# Designing a minibinder for a Zoogloea protease inhibitor I42 family protein

The target is a protease inhibitor I42 family protein from unclassified Zoogloea, or possibly one domain of it.

Target sequence: MSTQIHTTVGTPFGIDLAATPSSGYLWTTQALPDGIELMDSSFGAAAGTPPGTQGHQHFTLRATRAGHYRIDLLLKREWETQPIATHTVSVIAR

Starting binder: SLVDRLLRESEDAMMAIYRLAYYLLEYEEYARRSEEGRRIIRELRAALRELVRENLDEVVRVFGGSKNPLIKEIYRVMMEVLQ

Structure prediction before any mutation:
């Protein structure tokens, strides 16, 4: 599954992905292309939900130069090498 | 028990350590309100302490340098139980 984002240089944009952290699987942005910068990442789940409930990881990024970029996020456990899923985002920055 | 389930369901020591710390972090506020909850917290902490102590080098290597905010919180819990 892939997504396309249009942005301008310096303007923060977000990627929001579902995760179930009790499983150990979390999204990561291990290798960002030159011209894309990670500003912040966080996790949120609905208040009052049972432990182990699905929530969302939010990544805040920005382009530092105009261009077309591909961002791959990998769903994996910190202690394992192989991801179980990939999410690809195409970014067009002007 | 919750601890027995988490240990039974875990494929390896790192998975067990991660899940014990995650549940300890998630349940801490809720569990402080009852005797049963406090017992569960004590059991989680004891099991986590044992496993972290037995696997300390790997725990530090795997979790200690993470930039993921949730992993940072979980790592803090892992280190706290050693005290």
């Amino acid at each position: 599954m892939s997504t396309q984002i249009h942005t301008t240089v310096g303007t923060p944009f977000g990627i929001d992905l579902a995760a179930t952290p009790s499983s150990g699987y979390l999204w990561t942005t291990q290798a960002l292309p030159d011209g894309i910068e990670l500003m912040d990442s966080s996790f949120g789940a609905a208040a009052g939900t049972p432990p182990g409930t699905q929530g969302h990881q939010h990544f805040t990024l920005r382009a530092t130069r105009a261009g077309h970029y591909r961002i791959d996020l990998l769903l994996k456990r910190e202690w394992e090498t192989q991801p179980i899923a990939t999410h690809t985002v195409s970014v067009i920055a002007r | 028990s919750l601890v027995d389930r988490l240990l039974r369901e875990s494929e390896d020591a790192m998975m067990a350590i991660y899940r014990l710390a995650y549940y300890l972090l998630e349940y801490e506020e809720y569990a402080r309100r009852s005797e049963e909850g406090r017992r569960i917290i004590r059991e989680l902490r004891a099991a986590l302490r044992e496993l972290v102590r037995e696997n300390l080098d790997e725990v530090v290597r795997v979790f200690g340098g993470s930039k993921n905010p949730l992993i940072k919180e979980i790592y803090r819990v892992m280190m706290e139980v050693l005290q």

All structures and outcomes here are computed predictions, plausible but not verified by measurement.

## Variant 1: D12S/N68Q

Both edits fall in binder loops. Asp12 grazes the target's Trp79, and Asn68 only brushes the target's Leu26, Trp27 and Gln57.

The variant scores above the starting design, and both edits are carried forward. Ser12 remains marginal, but Gln68 packs against the target's Leu26 and hydrogen-bonds to the backbone of its Trp27. Glutamine's extra methylene probably brings the amide within reach of that strand, though the serine may contribute too.

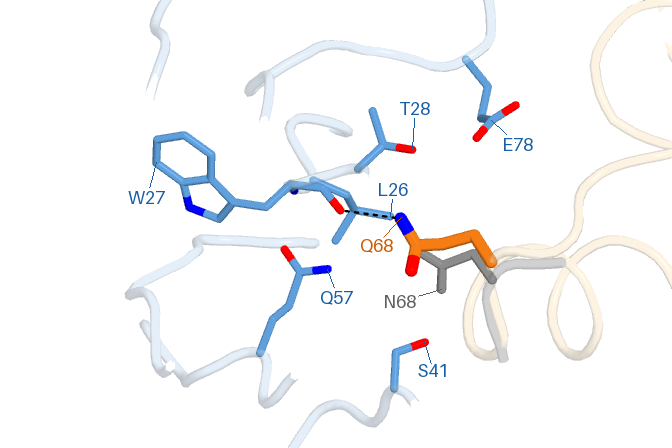
N68Q near the target's Leu26, Trp27 and Gln57, with the old side chain gray, the new one orange and target residues blue. Dashes in these pictures mark polar contacts in a single prediction; the text counts only contacts that most of the models share.

## Variant 2: E11R/I71E

The binder's loop residue Glu11 sits near a like charge, the target's Glu80. Ile71, in helix 4, rests against the target's Leu26 and Glu78.

This pair scores level with the best design so far and is not kept. Arg11 finds no lasting partner, while Glu71 keeps both contacts but puts a negative charge beside the target's Glu78. The binder's Glu26, Phe63 and Ser66 also lose contacts. One repulsion may simply have replaced another.

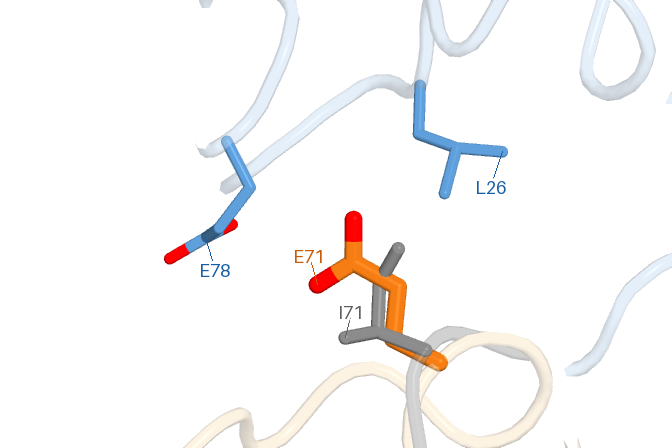
I71E beside the target's Leu26 and Glu78.

## Variant 3: M15R/F63Y

Met15, in binder helix 2, lies against the target's Arg77 and Trp79. Phe63, in helix 3, touches the target's Glu78 and Trp79.

The variant scores far below the best design so far, and the model cannot place it reliably on the target. Arg15 might repel the target's Arg77, or the added hydroxyl at 63 might not fit.

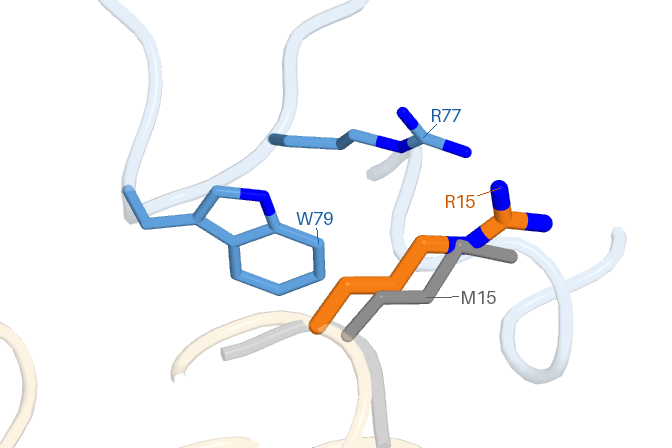
M15R with the target's Arg77 and Trp79.

## Variant 4: Y22E/F63K

Charged residues replace two binder rings: Tyr22 in helix 2, which covers the target's Pro21 and Ser22, and Phe63, next to the target's Glu78 and Trp79.

Against the best design so far, this scores far lower, with no trustworthy bound arrangement. Proline and tryptophan pair well with aromatic faces, so losing both rings plausibly removes support from two parts of the site.

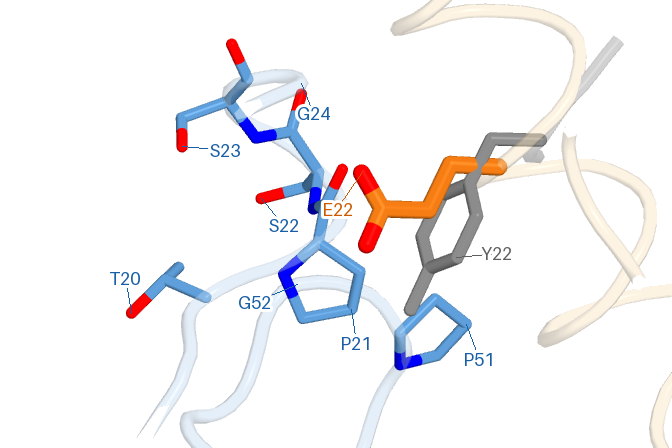
Y22E, with the variant laid onto the earlier design's pose, near the target's Pro21, Ser22 and Pro51.

## Variant 5: M14L/R19N/I71K

In binder helix 2, Met14 touches the target's Trp79, and Arg19 hydrogen-bonds to the backbone of the target's Ser22. Ile71 contacts the target's Leu26 and Glu78.

The result scores well below the best design so far, and its placement is uncertain. Asparagine may be too short to make the arginine's hydrogen bond, but any of the three edits could be responsible.

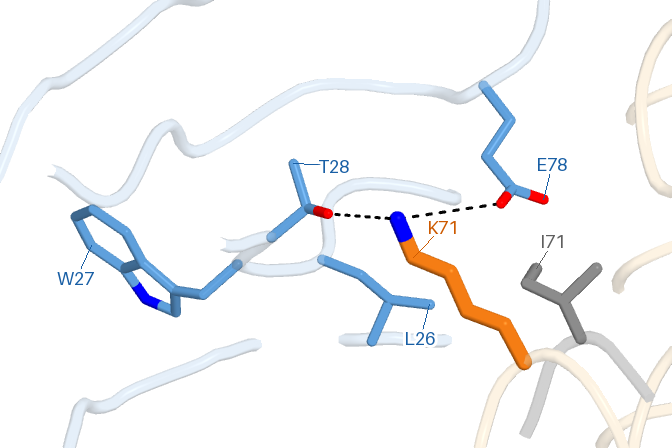
I71K near the target's Leu26, Thr28 and Glu78.

## Variant 6: M14W/Y27L

The binder's Met14 leans on the target's Trp79, while Tyr27, at the other end of helix 2, meets the target's Pro51.

The variant scores about even with the best design so far, which stays in place. Trp14 and Leu27 each keep the original partner, suggesting that these positions accept hydrophobic side chains of different shapes.

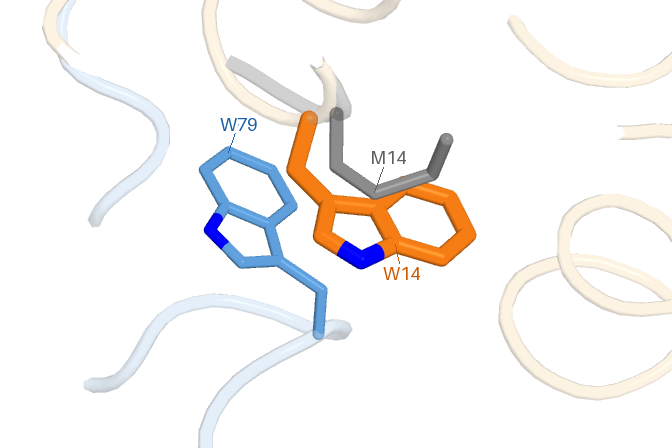
M14W beside the target's Trp79.

## Variant 7: A21G/I71V

Ala21, in binder helix 2, has no consistent contact with the target. Ile71 touches the target's Leu26 and Glu78.

Together the edits score above the best design so far, and both are kept. Gly21 makes no contact either. Val71 retains only the target's Glu78, and the binder's Leu70 also lets go of the target's Leu26. The contacts do not explain the gain, especially as glycine usually destabilizes a helix.

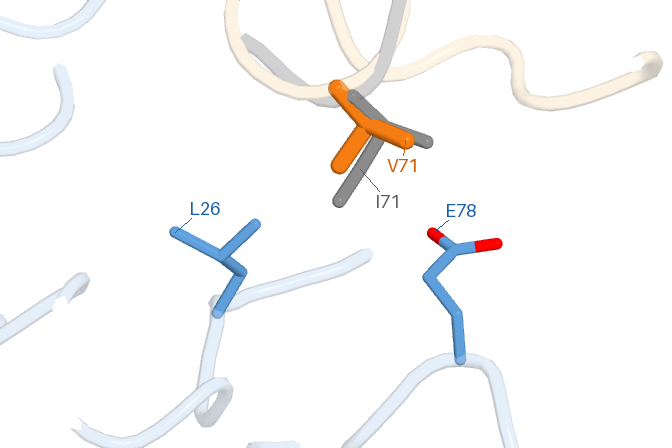
I71V with the target's Leu26 and Glu78.

## Variant 8: M14L/R32G/R33E

The binder's Met14 contacts the target's Trp79. Arg32 and Arg33 sit in a binder loop with no regular target partner.

Scoring above the best design so far, this variant takes its place with all three edits. Leu14 still packs on the tryptophan, and Gly32 and Glu33 stay out of the interface. Leucine's lower flexibility might help, as might the loop's changed charge or shape. M14L was also in variant 5, so the other edits there now look more suspect.

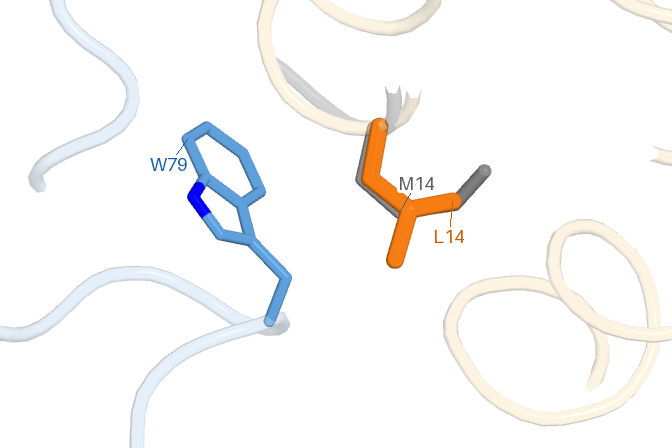
M14L next to the target's Trp79.

## Variant 9: Y23M/Q68I

Tyr23, in binder helix 2, spans the target's Ser22, Pro51 and Gly52. Gln68 touches the target's Leu26 and bonds to the backbone of its Trp27.

This scores far below the best design so far. Met23 holds no stable contact, the binder's Arg19 loses its hydrogen bond, and its Tyr27 leaves the target's Pro51. Ile68 packs against the target's Leu26, Thr28 and Glu78, but its side chain cannot hydrogen-bond. The added packing apparently does not replace a bridging ring and two backbone bonds.

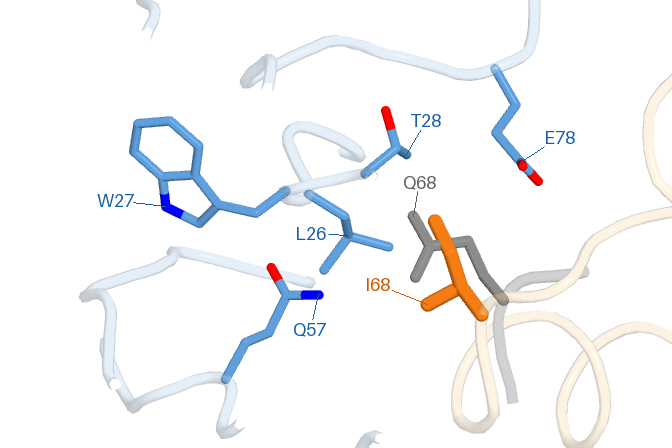
Q68I among the target's Leu26, Trp27, Thr28 and Glu78.

## Variant 10: R19H/S66N

Both original binder residues make hydrogen bonds: Arg19 to the backbone of the target's Ser22, and the loop residue Ser66 to the target's Glu78.

The pair scores much lower than the best design so far and yields no dependable complex. The replacements are still polar, but hydrogen bonds need the right distance and angle, which a shorter histidine or bulkier asparagine may miss.

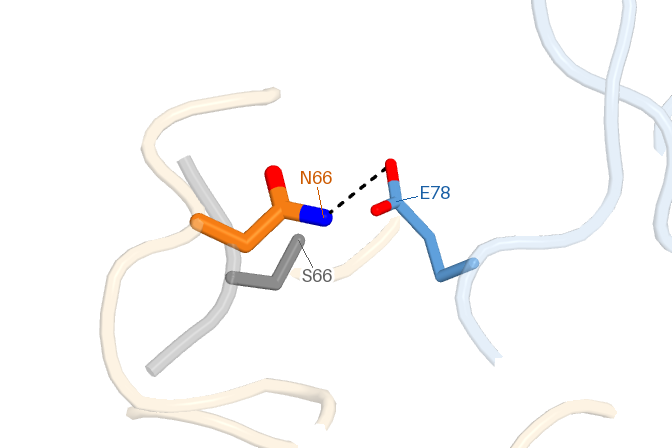
S66N near the target's Glu78.

## Variant 11: M15Y/L70F

The binder's Met15 touches the target's Arg77 and Trp79, and Leu70, in helix 4, touches the target's Pro21.

By a wide margin, the variant scores below the best design so far. Yet both rings gain partners on the target: Tyr15 adds Ser23, and Phe70 adds Leu26 and Phe43. Elsewhere, the binder's Tyr22 gains a hydrogen bond to the backbone of the target's Gly52, while its Phe63 leaves the target's Glu78. The extra bulk may seat the binder less favorably, though the contacts alone do not account for the drop.

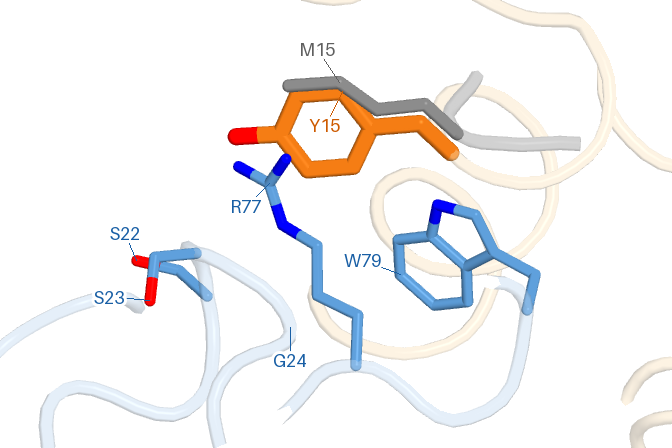
M15Y near the target's Ser23, Arg77 and Trp79.

## Variant 12: L14W/Y18M/Q68K

The binder's Leu14 touches the target's Trp79. Tyr18, in helix 2, contacts the target's Pro21, Gly24 and Trp79 and hydrogen-bonds to that proline's backbone. Gln68 packs on the target's Leu26 and bonds to its Trp27 backbone.

The trio scores far below the best design so far. Met18 loses the proline entirely. Lys68 trades its backbone bond for a salt bridge with the target's Glu78, and the binder's Glu11 forms another with the target's Arg77. Trp14 keeps its contact and was tolerated in variant 6, so the lost backbone bonds are likelier causes.

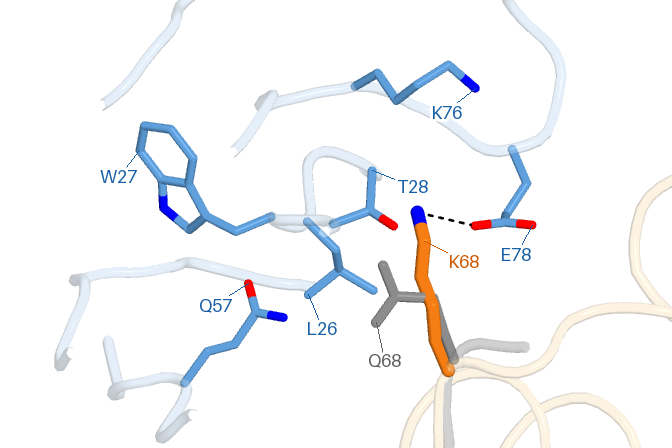
Q68K near the target's Leu26, Trp27, Thr28 and Glu78.

## Variant 13: R19M/Y22R/E26K

Along binder helix 2, Arg19 bonds to the target's Ser22 backbone, Tyr22 covers the target's Pro21 and Ser22, and Glu26 touches the target's Pro51.

Compared with the best design so far, it scores far lower. Met19 merely grazes the serine, Arg22 loses the proline, and the binder's Tyr23 leaves the target's Gly52. Lys26 keeps its contact. The binder's grip around the target's Pro21 and Ser22 has probably loosened.

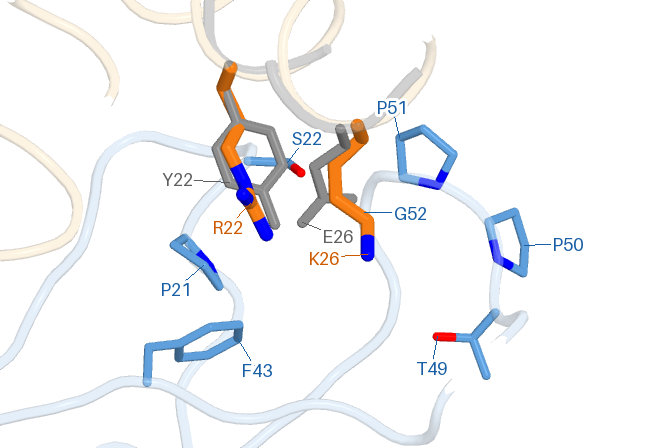
Y22R and E26K near the target's Pro21, Ser22 and Pro51.

## Variant 14: S12G/R19L/L70F

The binder's Ser12 skims the target's Trp79, Arg19 bonds to the target's Ser22 backbone, and Leu70 rests on the target's Pro21.

These edits score a long way below the best design so far. Gly12 loses its faint contact, and Leu19 touches the serine without hydrogen-bonding. Phe70 again reaches the target's Leu26 and Phe43, while the binder's Gln68 stops packing on that leucine. Both the missing bond and crowding by the ring are plausible causes.

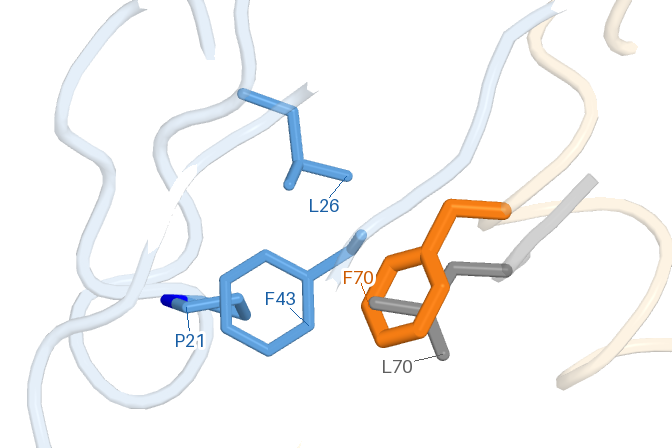
L70F among the target's Pro21, Leu26 and Phe43.

## Variant 15: M15F/Y22L

The binder's Met15 lies against the target's Arg77 and Trp79, and Tyr22 against the target's Pro21 and Ser22.

The variant scores below the best design so far. Both replacements keep those partners, and Phe15 adds the target's Ser23. However, the binder's Arg19 loses its hydrogen bond and its Tyr23 leaves the target's Gly52. Reshaping these side chains may disturb their neighbors on the helix.

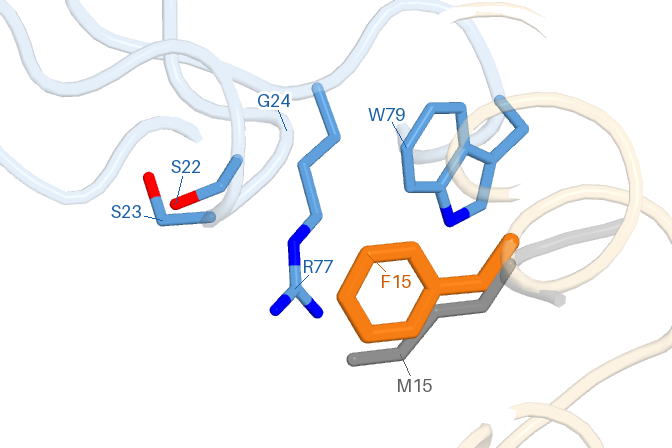
M15F beside the target's Ser23, Arg77 and Trp79.

## Variant 16: M15E/Q68N

The binder's Met15 packs against the target's Arg77 and Trp79. Gln68, which contacts the target's Leu26 and Trp27 backbone, returns to the starting asparagine.

This combination scores lower than the best design so far. Glu15 forms a salt bridge with the arginine and keeps the tryptophan, but the binder's Phe63 leaves the target's Glu78. Asn68 makes only glancing contacts, consistent with the idea that it is too short.

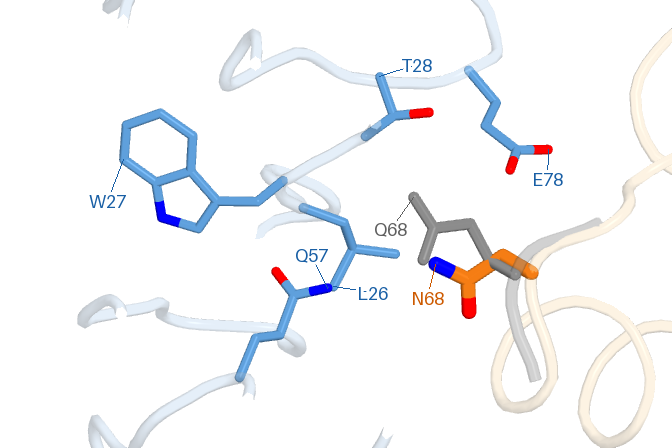
Q68N near the target's Leu26, Trp27, Gln57 and Glu78.

## Variant 17: Y27N/V62W

The binder's Tyr27 touches the target's Pro51, and Val62, in helix 3, touches the target's Glu78 and Trp79.

The pair scores below the best design so far. Asn27 loses the proline that leucine held in variant 6, probably because it is polar and less suited to packing. Trp62 keeps only the tryptophan. The binder's Phe63 also leaves the target's Glu78 and its Arg19 loses the backbone bond, so the large ring may be shifting the binder.

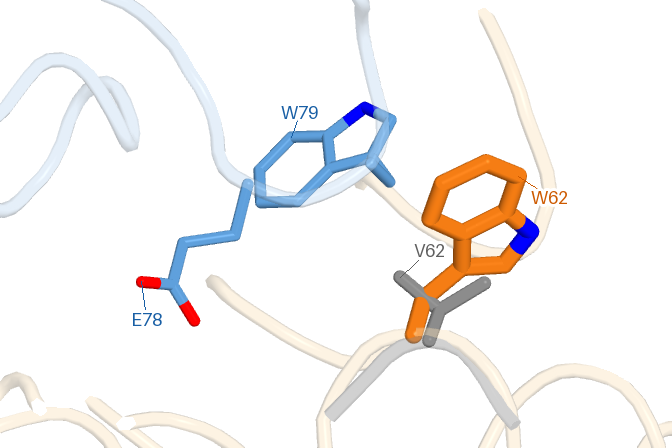
V62W beside the target's Glu78 and Trp79.

## Variant 18: M15E/E26M

The binder's Met15 contacts the target's Arg77 and Trp79, and Glu26 contacts the target's Pro51.

It scores below the best design so far. Met26 keeps the proline contact. As in variant 16, Glu15 pairs with the arginine while the binder's Phe63 leaves the target's Glu78. The repeat suggests that this salt bridge is a poor trade for methionine's packing, although M15E is never tested alone.

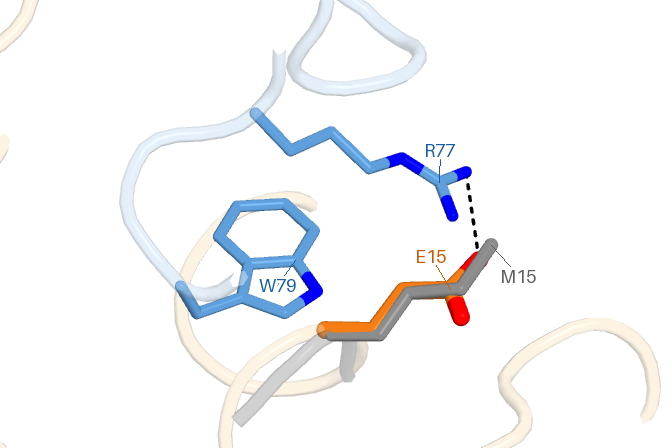
M15E with the target's Arg77 and Trp79.

## The overall best design

Variant 8 is the overall best, carrying D12S/M14L/A21G/R32G/R33E/N68Q/I71V. It scores far above the starting design, and its interface is predicted with confidence.

Final binder: SLVDRLLRESESALMAIYRLGYYLLEYEEYAGESEEGRRIIRELRAALRELVRENLDEVVRVFGGSKQPLVKEIYRVMMEVLQ

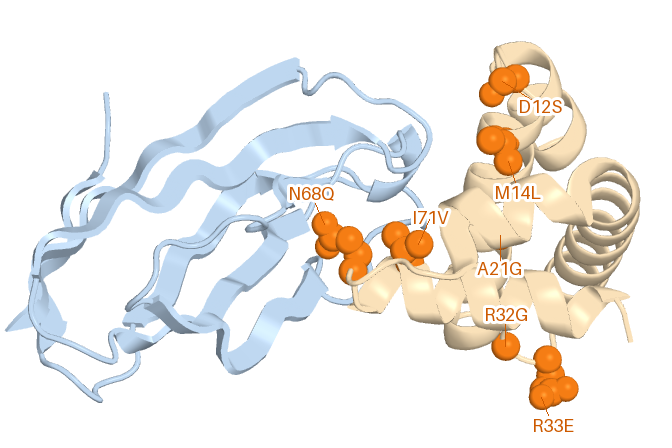
The whole final complex, with the target pale blue, the binder pale orange and side chains that differ from the start as orange spheres.

## What this target wants from a binder

Every variant combines edits, so these preferences are inferences.

The predictions favor aromatic packing and backbone hydrogen bonds around the target's Pro21, Ser22 and Pro51. Binder helix 2 supplies these through Tyr18, Tyr22, Tyr23 and the long donor Arg19, and every variant replacing one of them scores lower. Binder position 27 appears to need only a hydrophobic side chain.

Around the target's Trp79, they favor nonpolar binder residues: leucine or a similar hydrophobe at 14, methionine at 15, valine at 62 and phenylalanine at 63. The target's Glu78 takes a hydrogen bond from the binder's small Ser66 and packs against its Val71. At binder position 68, glutamine has the length and amide to reach the target's Trp27 backbone, and leucine at 70 suits the target's Pro21.

The predictions argue against rings at binder positions 15, 62 and 70, charged replacements for the interface aromatics, and giving up a backbone hydrogen bond for more packing or a salt bridge.